# Substitutions in a nanobody designed against an actinomycete regulatory protein

Target, a transcriptional regulatory family protein from Actinomycetes (possibly a single domain): MIRDGREVHLTPTEWSMLAVLVRNRGKLVGQKELLHEVWGPAYSSETHYLRVYLAQLRRKLEIDPAHPKHLLTEAGMGYRFQE

Starting nanobody (VHH): QVQLVESGGGLVQAGGSLRLSCAASGRTSSIFAMGWFRQAPGKEREIVGAIIWAVGVAYYADSVRGRVTISRDYAQNTVYLQMNSLKPEDTAVYYCAADTGGYPYGALQPEAYDYWGQGTQVTVSS

A model of the two together, with the target as the first chain:
Amino acid sequence: MIRDGREVHLTPTEWSMLAVLVRNRGKLVGQKELLHEVWGPAYSSETHYLRVYLAQLRRKLEIDPAHPKHLLTEAGMGYRFQE
Amino acid sequence: QVQLVESGGGLVQAGGSLRLSCAASGRTSSIFAMGWFRQAPGKEREIVGAIIWAVGVAYYADSVRGRVTISRDYAQNTVYLQMNSLKPEDTAVYYCAADTGGYPYGALQPEAYDYWGQGTQVTVSS
């Protein structure tokens, strides 16, 4: 699931995004909801932030970032952490 | 509901290593994340690092990055802080803390942690 035995450095924003997704594991987190939880209520349309940070999290945490098993996109809907 | 007990502190020479332990008991199934914090005399309590319990992914503060590792023993409800290349400025009381659902999720500030241990002193001599 997540890289074993390697130290992985997360920025505070990456950590926050991961924490929100893991807290809601198995459930879809909508784009607006995730923006609000990670960046605050003033952020509602900056969906490209989600793509950038999800790509960073996948690079750091997925065995194959191009074919994620845990950090999933639900196209047009949002994101989900799968155990 | 959750009790936390730190151990492993002590006196060590600069360049040395220590391993701190924090055993959790009580309603441990409610733990979302565990954090290590430290407080030096006259300073604010600051995060050293944290770990999301279910997935074992850790965060480290910049001041200790590359010198510390947080790990967990899921079966024994214990989190560890391995500290290497210790410096006199690492001298502090180290606290274990648990986040059981506090706001905001995965926060790195002390205010987000519901339960705290009593602390263990780490002293690094030059």
């Amino acid at each position: 699931m997540i890289r074993d035995g390697r130290e992985v450095h997360l920025t505070p924003t990456e950590w926050s995004m991961l924490a929100v997704l893991v807290r809601n594991r198995g459930k879809l987190v909508g784009q607006k909801e995730l923006l609000h939880e990670v960046w605050g209520p003033a952020y509602s349309s900056e969906t490209h932030y989600l793509r950038v940070y999800l790509a960073q999290l996948r690079r750091k945490l997925e065995i194959d970032p191009a074919h994620p098993k845990h950090l999933l996109t639900e196209a047009g809907m949002g994101y989900r952490f799968q155990e | 509901q959750v009790q936390l007990v730190e151990s492993g502190g002590g006196l060590v020479q600069a360049g040395g290593s220590l391993r701190l332990s924090c055993a959790a008991s009580g309603r441990t199934s409610s733990i979302f994340a565990m954090g290590w914090f430290r407080q030096a005399p006259g300073k604010e309590r600051e995060i050293v690092g944290a770990i999301i319990w279910a997935v074992g992914v850790a965060y480290y503060a910049d001041s200790v990055r590359g010198r510390v590792t947080i790990s967990r023993d899921y079966a024994q409800n214990t989190v560890y802080l391995q500290m290497n290349s210790l410096k006199p400025e690492d001298t502090a009381v180290y606290y274990c803390a648990a986040d059981t659902g506090g706001y905001p999720y995965g926060a790195l500030q002390p205010e987000a942690y519901d339960y705290w241990g009593q602390g263990t002193q780490v002293t690094v001599s030059s």

The site centered on a helical stretch of the target bearing P12, W15, L18, A19, V22 and R23, with a neighboring loop (H9, L10, T11), L61 and the strand residue F81. The binder met it through all three CDR loops, with CDR2 covering much of the nonpolar surface. Numbering is sequential along each chain and follows no antibody scheme. All structures and outcomes below are a structural model's predictions, plausible but never measured.

## 1. I52Y+Y105D

In the starting binder, I52 (CDR2) lay against target W15, L18 and A19, and Y105 (CDR3) against R23. Replacing both was predicted to be strongly deleterious. No reliable pose emerged. Tyrosine may have been too bulky for the helix face, but the aspartate's effect could not be separated.

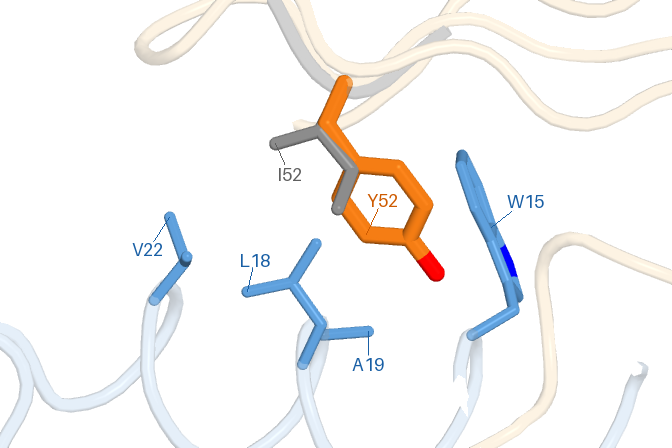
I52Y is overlaid on the earlier pose near target W15, L18, A19 and V22, with the old side chain gray, the new one orange and target residues blue. The close-ups each come from a single predicted structure, whose polar contacts are dashed; some don't hold up in repeat predictions, and the text doesn't count them.

## 2. A50V+V57I

Both substitutions enlarged CDR2 side chains: A50 touched target W15, and V57 touched L10, L18 and L61. The calculation disfavored the pair. The binder could not be placed with confidence, suggesting little spare room at one or both positions.

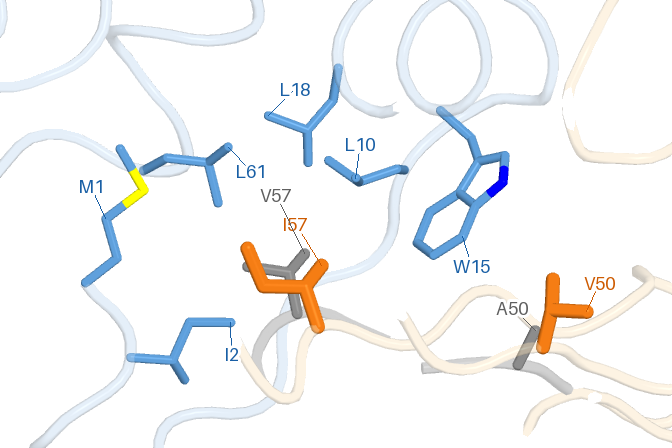
V57I and A50V are shown with target M1, I2, L10, W15, L18 and L61.

## 3. I51F+Y59H

In CDR2, I51 only grazed target W15, whereas Y59 covered T11, P12 and W15. Predicted binding was weaker after this step. F51 remained peripheral, while H59 gained a hydrogen bond to the L10 backbone and lost T11. The smaller ring may have covered this patch less well.

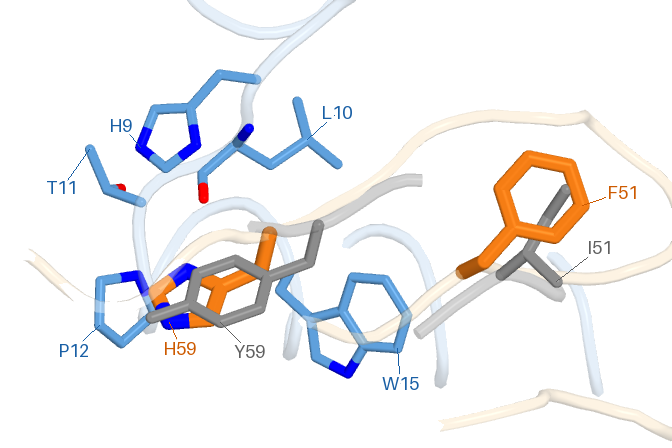
Y59H and I51F appear beside target H9, L10, T11, P12 and W15.

## 4. F32H+P104I

F32 (CDR1) rested on target A19, V22 and R23, while P104 (CDR3) had no consistent partner. The pair was predicted to boost binding greatly and became the running best.

H32 retained only R23, and I104 reached target E37. Binder I52 extended to V22, A33 met W15, and a backbone hydrogen bond to W15 passed from G106 to V57. A smaller residue at 32, or a CDR3 freed of its proline, may have let the loops settle closer; neither substitution was tested alone.

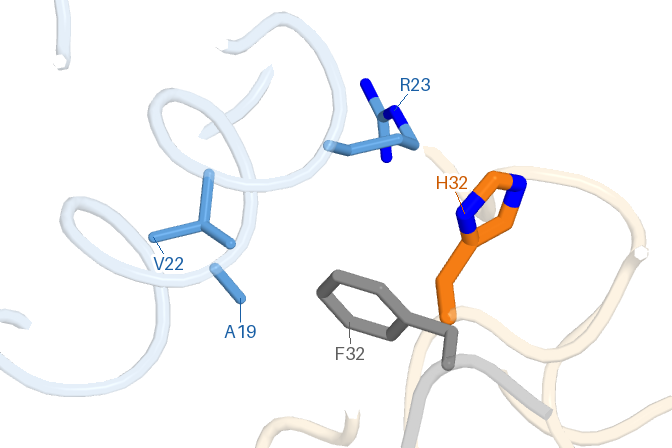
F32H is shown with target A19, V22 and R23.

## 5. A50T+Y59W+G102R

Binder A50 and Y59 both contacted target W15, with Y59 also on T11 and P12; G102 (CDR3) brushed R23 and E37. These substitutions were expected to hurt considerably. T50 kept W15, and W59 hydrogen-bonded to the L10 backbone but gave up T11 and P12. R102 found no steady partner. Binder A33 and V57 lost their W15 interactions, possibly through crowding around that ring.

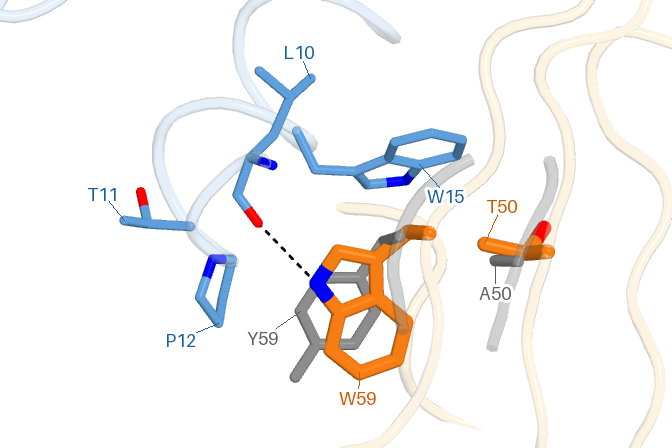
Y59W and A50T are drawn near target L10, T11, P12 and W15.

## 6. Y59E+G102R+Y103R

This step placed charges at Y59, which covered target T11, P12 and W15, and at G102 and Y103, both at the fringe of R23. The calculation strongly disfavored it and gave no dependable pose. Glutamate is a poor match for proline and tryptophan rings, and the arginines may have been repelled by R23.

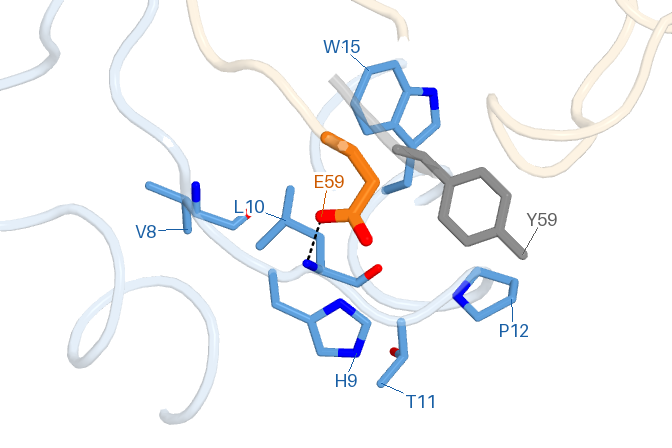
Y59E is shown with target V8, H9, L10, T11, P12 and W15.

## 7. V55R+G106Y

V55 (CDR2) sat among target M1, V22 and F81, and G106 (CDR3) lightly touched S16 and E37. Predicted binding was much weaker, and the pose was uncertain. A charge in a nonpolar patch, or a large ring in place of glycine, could each account for this.

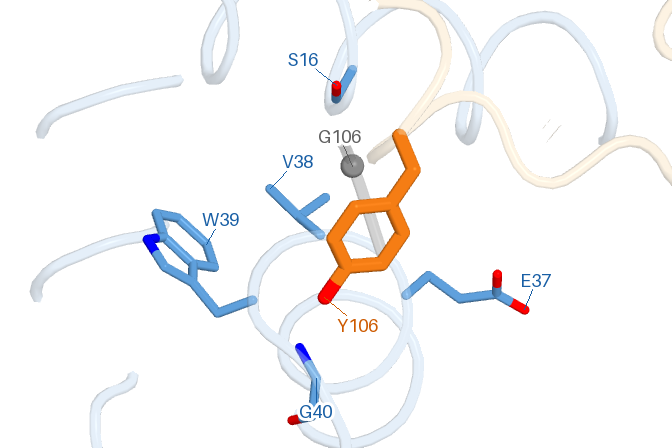
G106Y is overlaid on the earlier pose near target S16, E37, V38, W39 and G40.

## 8. A54F+V55F+A107G

In CDR2, A54 skimmed target V22 and R25, and V55 contacted M1, V22 and F81; A107 (CDR3) skimmed S16. The combination was predicted to be beneficial and became the running best.

F54 lay against target H70, F81 and E83, and F55 reached L18, L61, H70, L71 and F81. Binder V57 gained M1, V8 and H9, giving up L18 and its hydrogen bond to W15. The two rings probably buried nonpolar surface that smaller residues could not reach, although a contribution from G107, which only grazed W15, was not excluded.

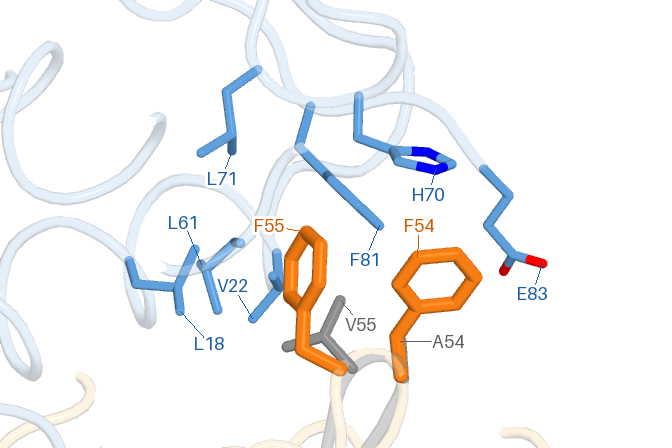
V55F and A54F are shown, with the old binder overlaid on the new pose, among target L18, V22, L61, H70, L71, F81 and E83.

## 9. D99S+G102A

In CDR3, D99 formed a salt bridge with target R23, which G102 approached only loosely. The pair was predicted to diminish binding sharply. S99 had no stable contact, A102 remained marginal, and binder G101 lost its backbone hydrogen bond to R23. Removing the charge probably loosened the loop's hold on the arginine, though alanine may also have altered its shape.

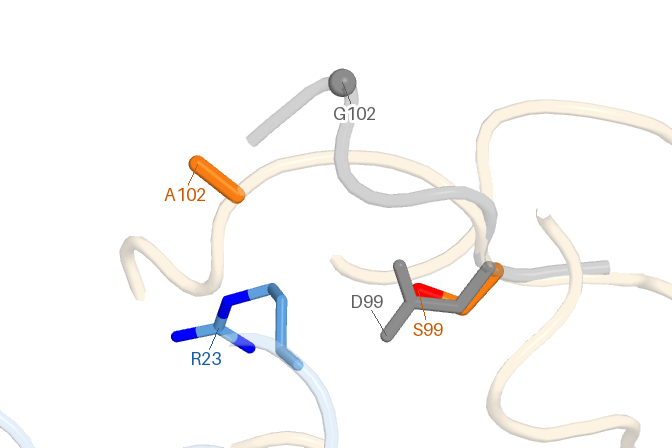
D99S and G102A are drawn with target R23.

## 10. Y59N+Y103H

Binder Y59 now covered target P12 and W15, and the Y103 backbone hydrogen-bonded to R23. This step was expected to hurt. N59 kept only W15, and H103 lost the hydrogen bond. Binder V57 regained its backbone bond to W15, but that apparently did not offset thinner contact at P12 and R23.

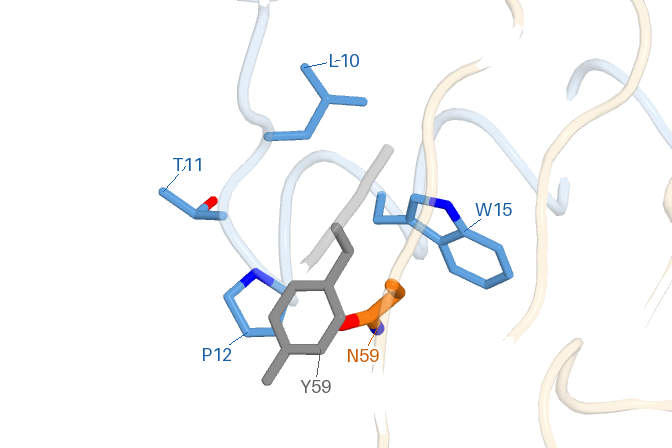
Y59N is shown beside target L10, T11, P12 and W15.

## 11. Y59N+G101R

Y59, on target P12 and W15, again became asparagine, this time with a change at G101, whose backbone bonded to R23. The prediction was strongly deleterious. R101 made no lasting contact, and the binder shifted, drawing V57 off M1, H9 and L61 despite a new salt bridge from binder R72 to target D4. The larger loss than in step 10 suggested that arginine suited this position next to R23 poorly.

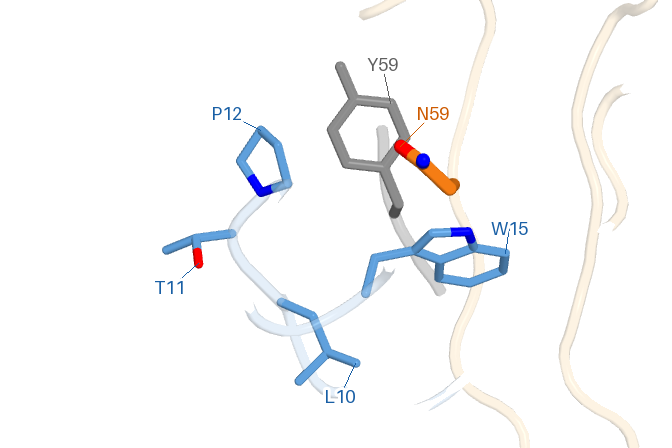
Y59N appears with target L10, T11, P12 and W15.

## 12. Y103I+L108Y

In CDR3, Y103 bonded to target R23 through its backbone, and L108 lay on P12 and W15. The pair was heavily disfavored by the calculation. I103 preserved the hydrogen bond, but Y108 only brushed P12, W15 and S16, and binder A58 lost its backbone pairing with L10. Tyrosine may have fitted poorly in the space that leucine occupied.

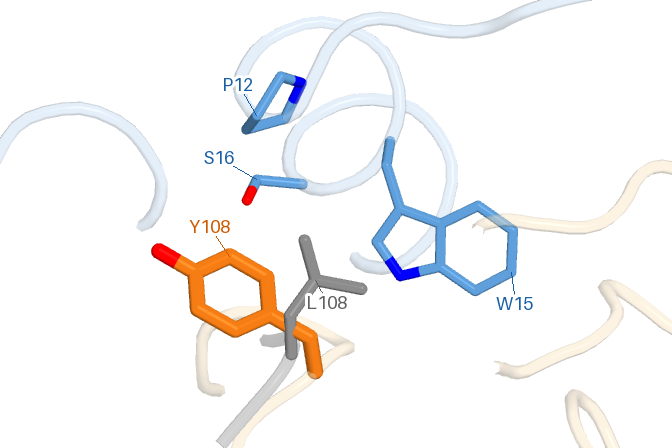
L108Y is shown with target P12, W15 and S16.

## 13. I51K+Y103E

Binder I51 had slight contact with target W15, and Y103 held its backbone bond to R23. Much weaker binding was predicted. K51 formed a salt bridge with E7, but E103 lost the R23 bond despite its complementary charge. Binder I52 also left L18, A19 and V22, a nonpolar loss that probably outweighed the polar gains.

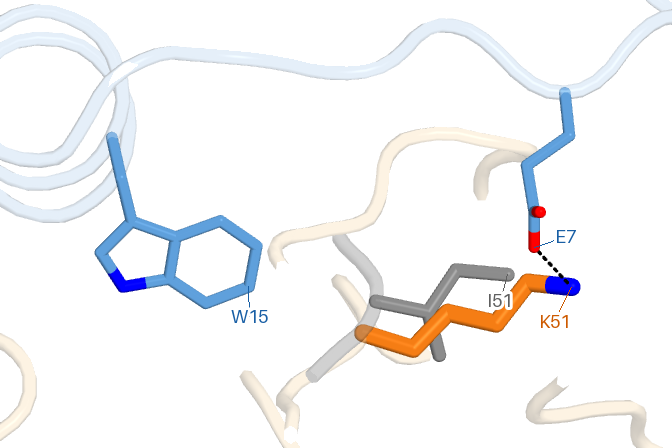
I51K is drawn with target E7 and W15.

## 14. H32M+F55V+Y105R

Binder H32 contacted target R23, F55 filled the patch around L61, L71 and F81, and Y105 now lay against E37. The three substitutions were predicted to diminish binding substantially. The pose moved: M32 nearly left R23, V55 reached only V22 and F81, and R105 turned to V38, W39 and G40. The result was consistent with a benefit from phenylalanine at 55, without isolating it.

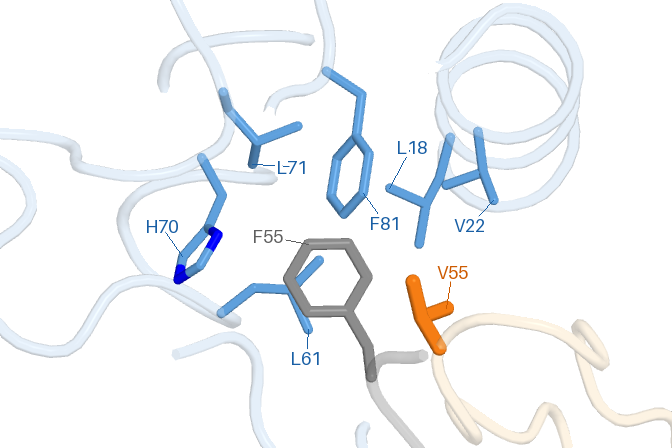
F55V is shown among target L18, V22, L61, H70, L71 and F81.

## 15. H32F+F54S+Y103P

Binder H32 and the Y103 backbone engaged target R23, while F54 covered H70, F81 and E83. This step was expected to hurt badly. In a displaced pose, F32 took up V22 and binder I52 lost it. S54 merely grazed E83, while P103 kept the backbone bond. Losing the ring at 54 and competition for V22 were both plausible causes.

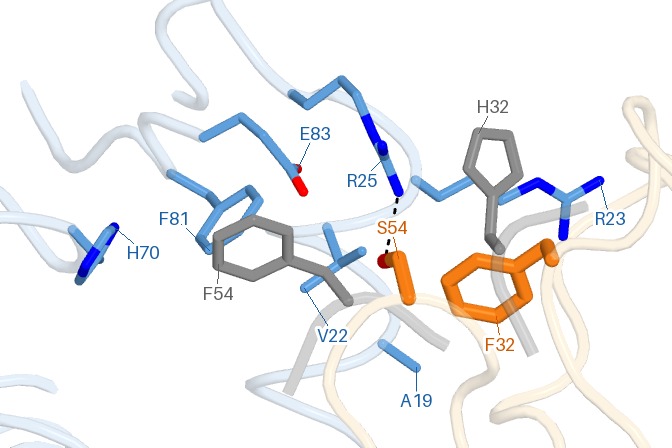
H32F and F54S appear with target A19, V22, R23, R25, H70, F81 and E83.

## 16. D99Y+L108F

Aromatic residues replaced D99, the salt-bridge partner of target R23, and L108, which contacted P12 and W15. The calculation disfavored them by a wide margin. Y99 lay against R23 and hydrogen-bonded to it, and F108 kept both partners, but the backbone bonds from binder G101 to R23 and A58 to L10 disappeared. As in step 9, a neutral residue seemed unable to stand in for aspartate.

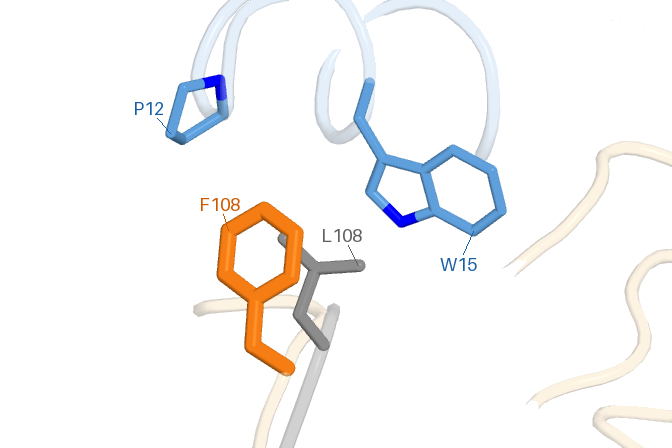
L108F is shown with target P12 and W15.

## 17. V57F+G101Y

Binder V57 nestled among target M1, V8, H9, L10 and L61, and the G101 backbone bonded to R23. Enlarging both was predicted to be highly deleterious. No trustworthy pose was found, perhaps because neither position had room for a ring.

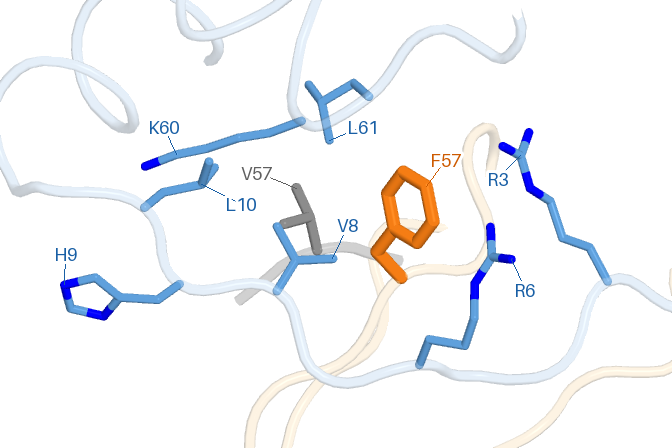
V57F is drawn among target R3, R6, V8, H9, L10, K60 and L61.

## 18. I52T+V57G+A58N

In CDR2, I52 spanned target W15, L18, A19 and V22, V57 contacted L61 and the loop around L10, and A58 paired with the L10 backbone. Predicted binding was far weaker. N58 added a backbone bond to V8, but T52 kept only W15 and L18, G57 made only glancing contacts, and binder F54 left H70 and F81. Reduced nonpolar burial was the likely cost.

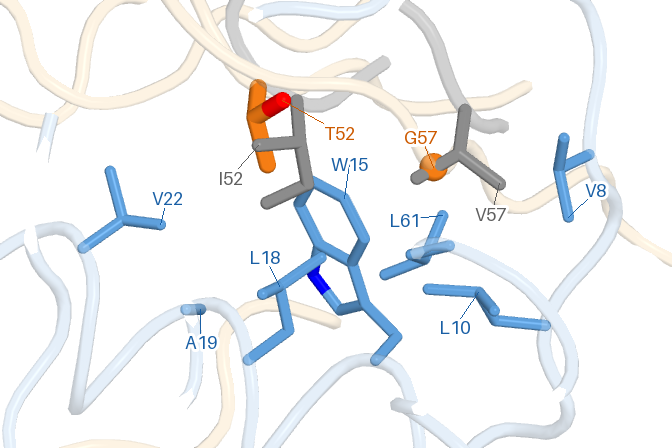
V57G and I52T are shown with target V8, L10, W15, L18, A19, V22 and L61.

## The best design and what the target wants

The best design came from step 8 and carried F32H+A54F+V55F+P104I+A107G. It had a confidently modelled interface and was predicted to bind far better than the start.

Final sequence: QVQLVESGGGLVQAGGSLRLSCAASGRTSSIHAMGWFRQAPGKEREIVGAIIWFFGVAYYADSVRGRVTISRDYAQNTVYLQMNSLKPEDTAVYYCAADTGGYIYGGLQPEAYDYWGQGTQVTVSS

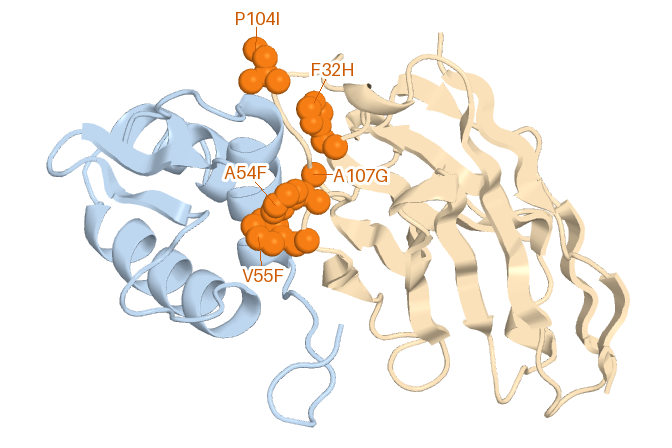
The final complex is shown with the target pale blue, the binder pale orange and side chains that differ from the start as orange spheres.

The predictions favored a largely nonpolar CDR2: phenylalanines at 54 and 55 for the target surface around H70, L71 and F81, isoleucine at 52 along the helix, and valine at 57 beside the A58 backbone pairing with target L10. Variants with larger residues at 57, or with glycine, all fared worse. Around target W15, the calculation preferred small alanines at binder positions 33 and 50, with Y59 and L108 also covering P12.

Target R23 was best served in the model by the charge of D99, backbone hydrogen bonds from G101 and Y103, and contact with H32. I104 arrived with H32, but its contact with E37 did not persist, so its role remained unclear.

The predictions argued against bulk or positive charge at binder 101 and 102, rings at 108, replacing Y59, and trading nonpolar contact for an extra hydrogen bond or salt bridge. Because every step combined substitutions, these preferences for individual positions are inferences.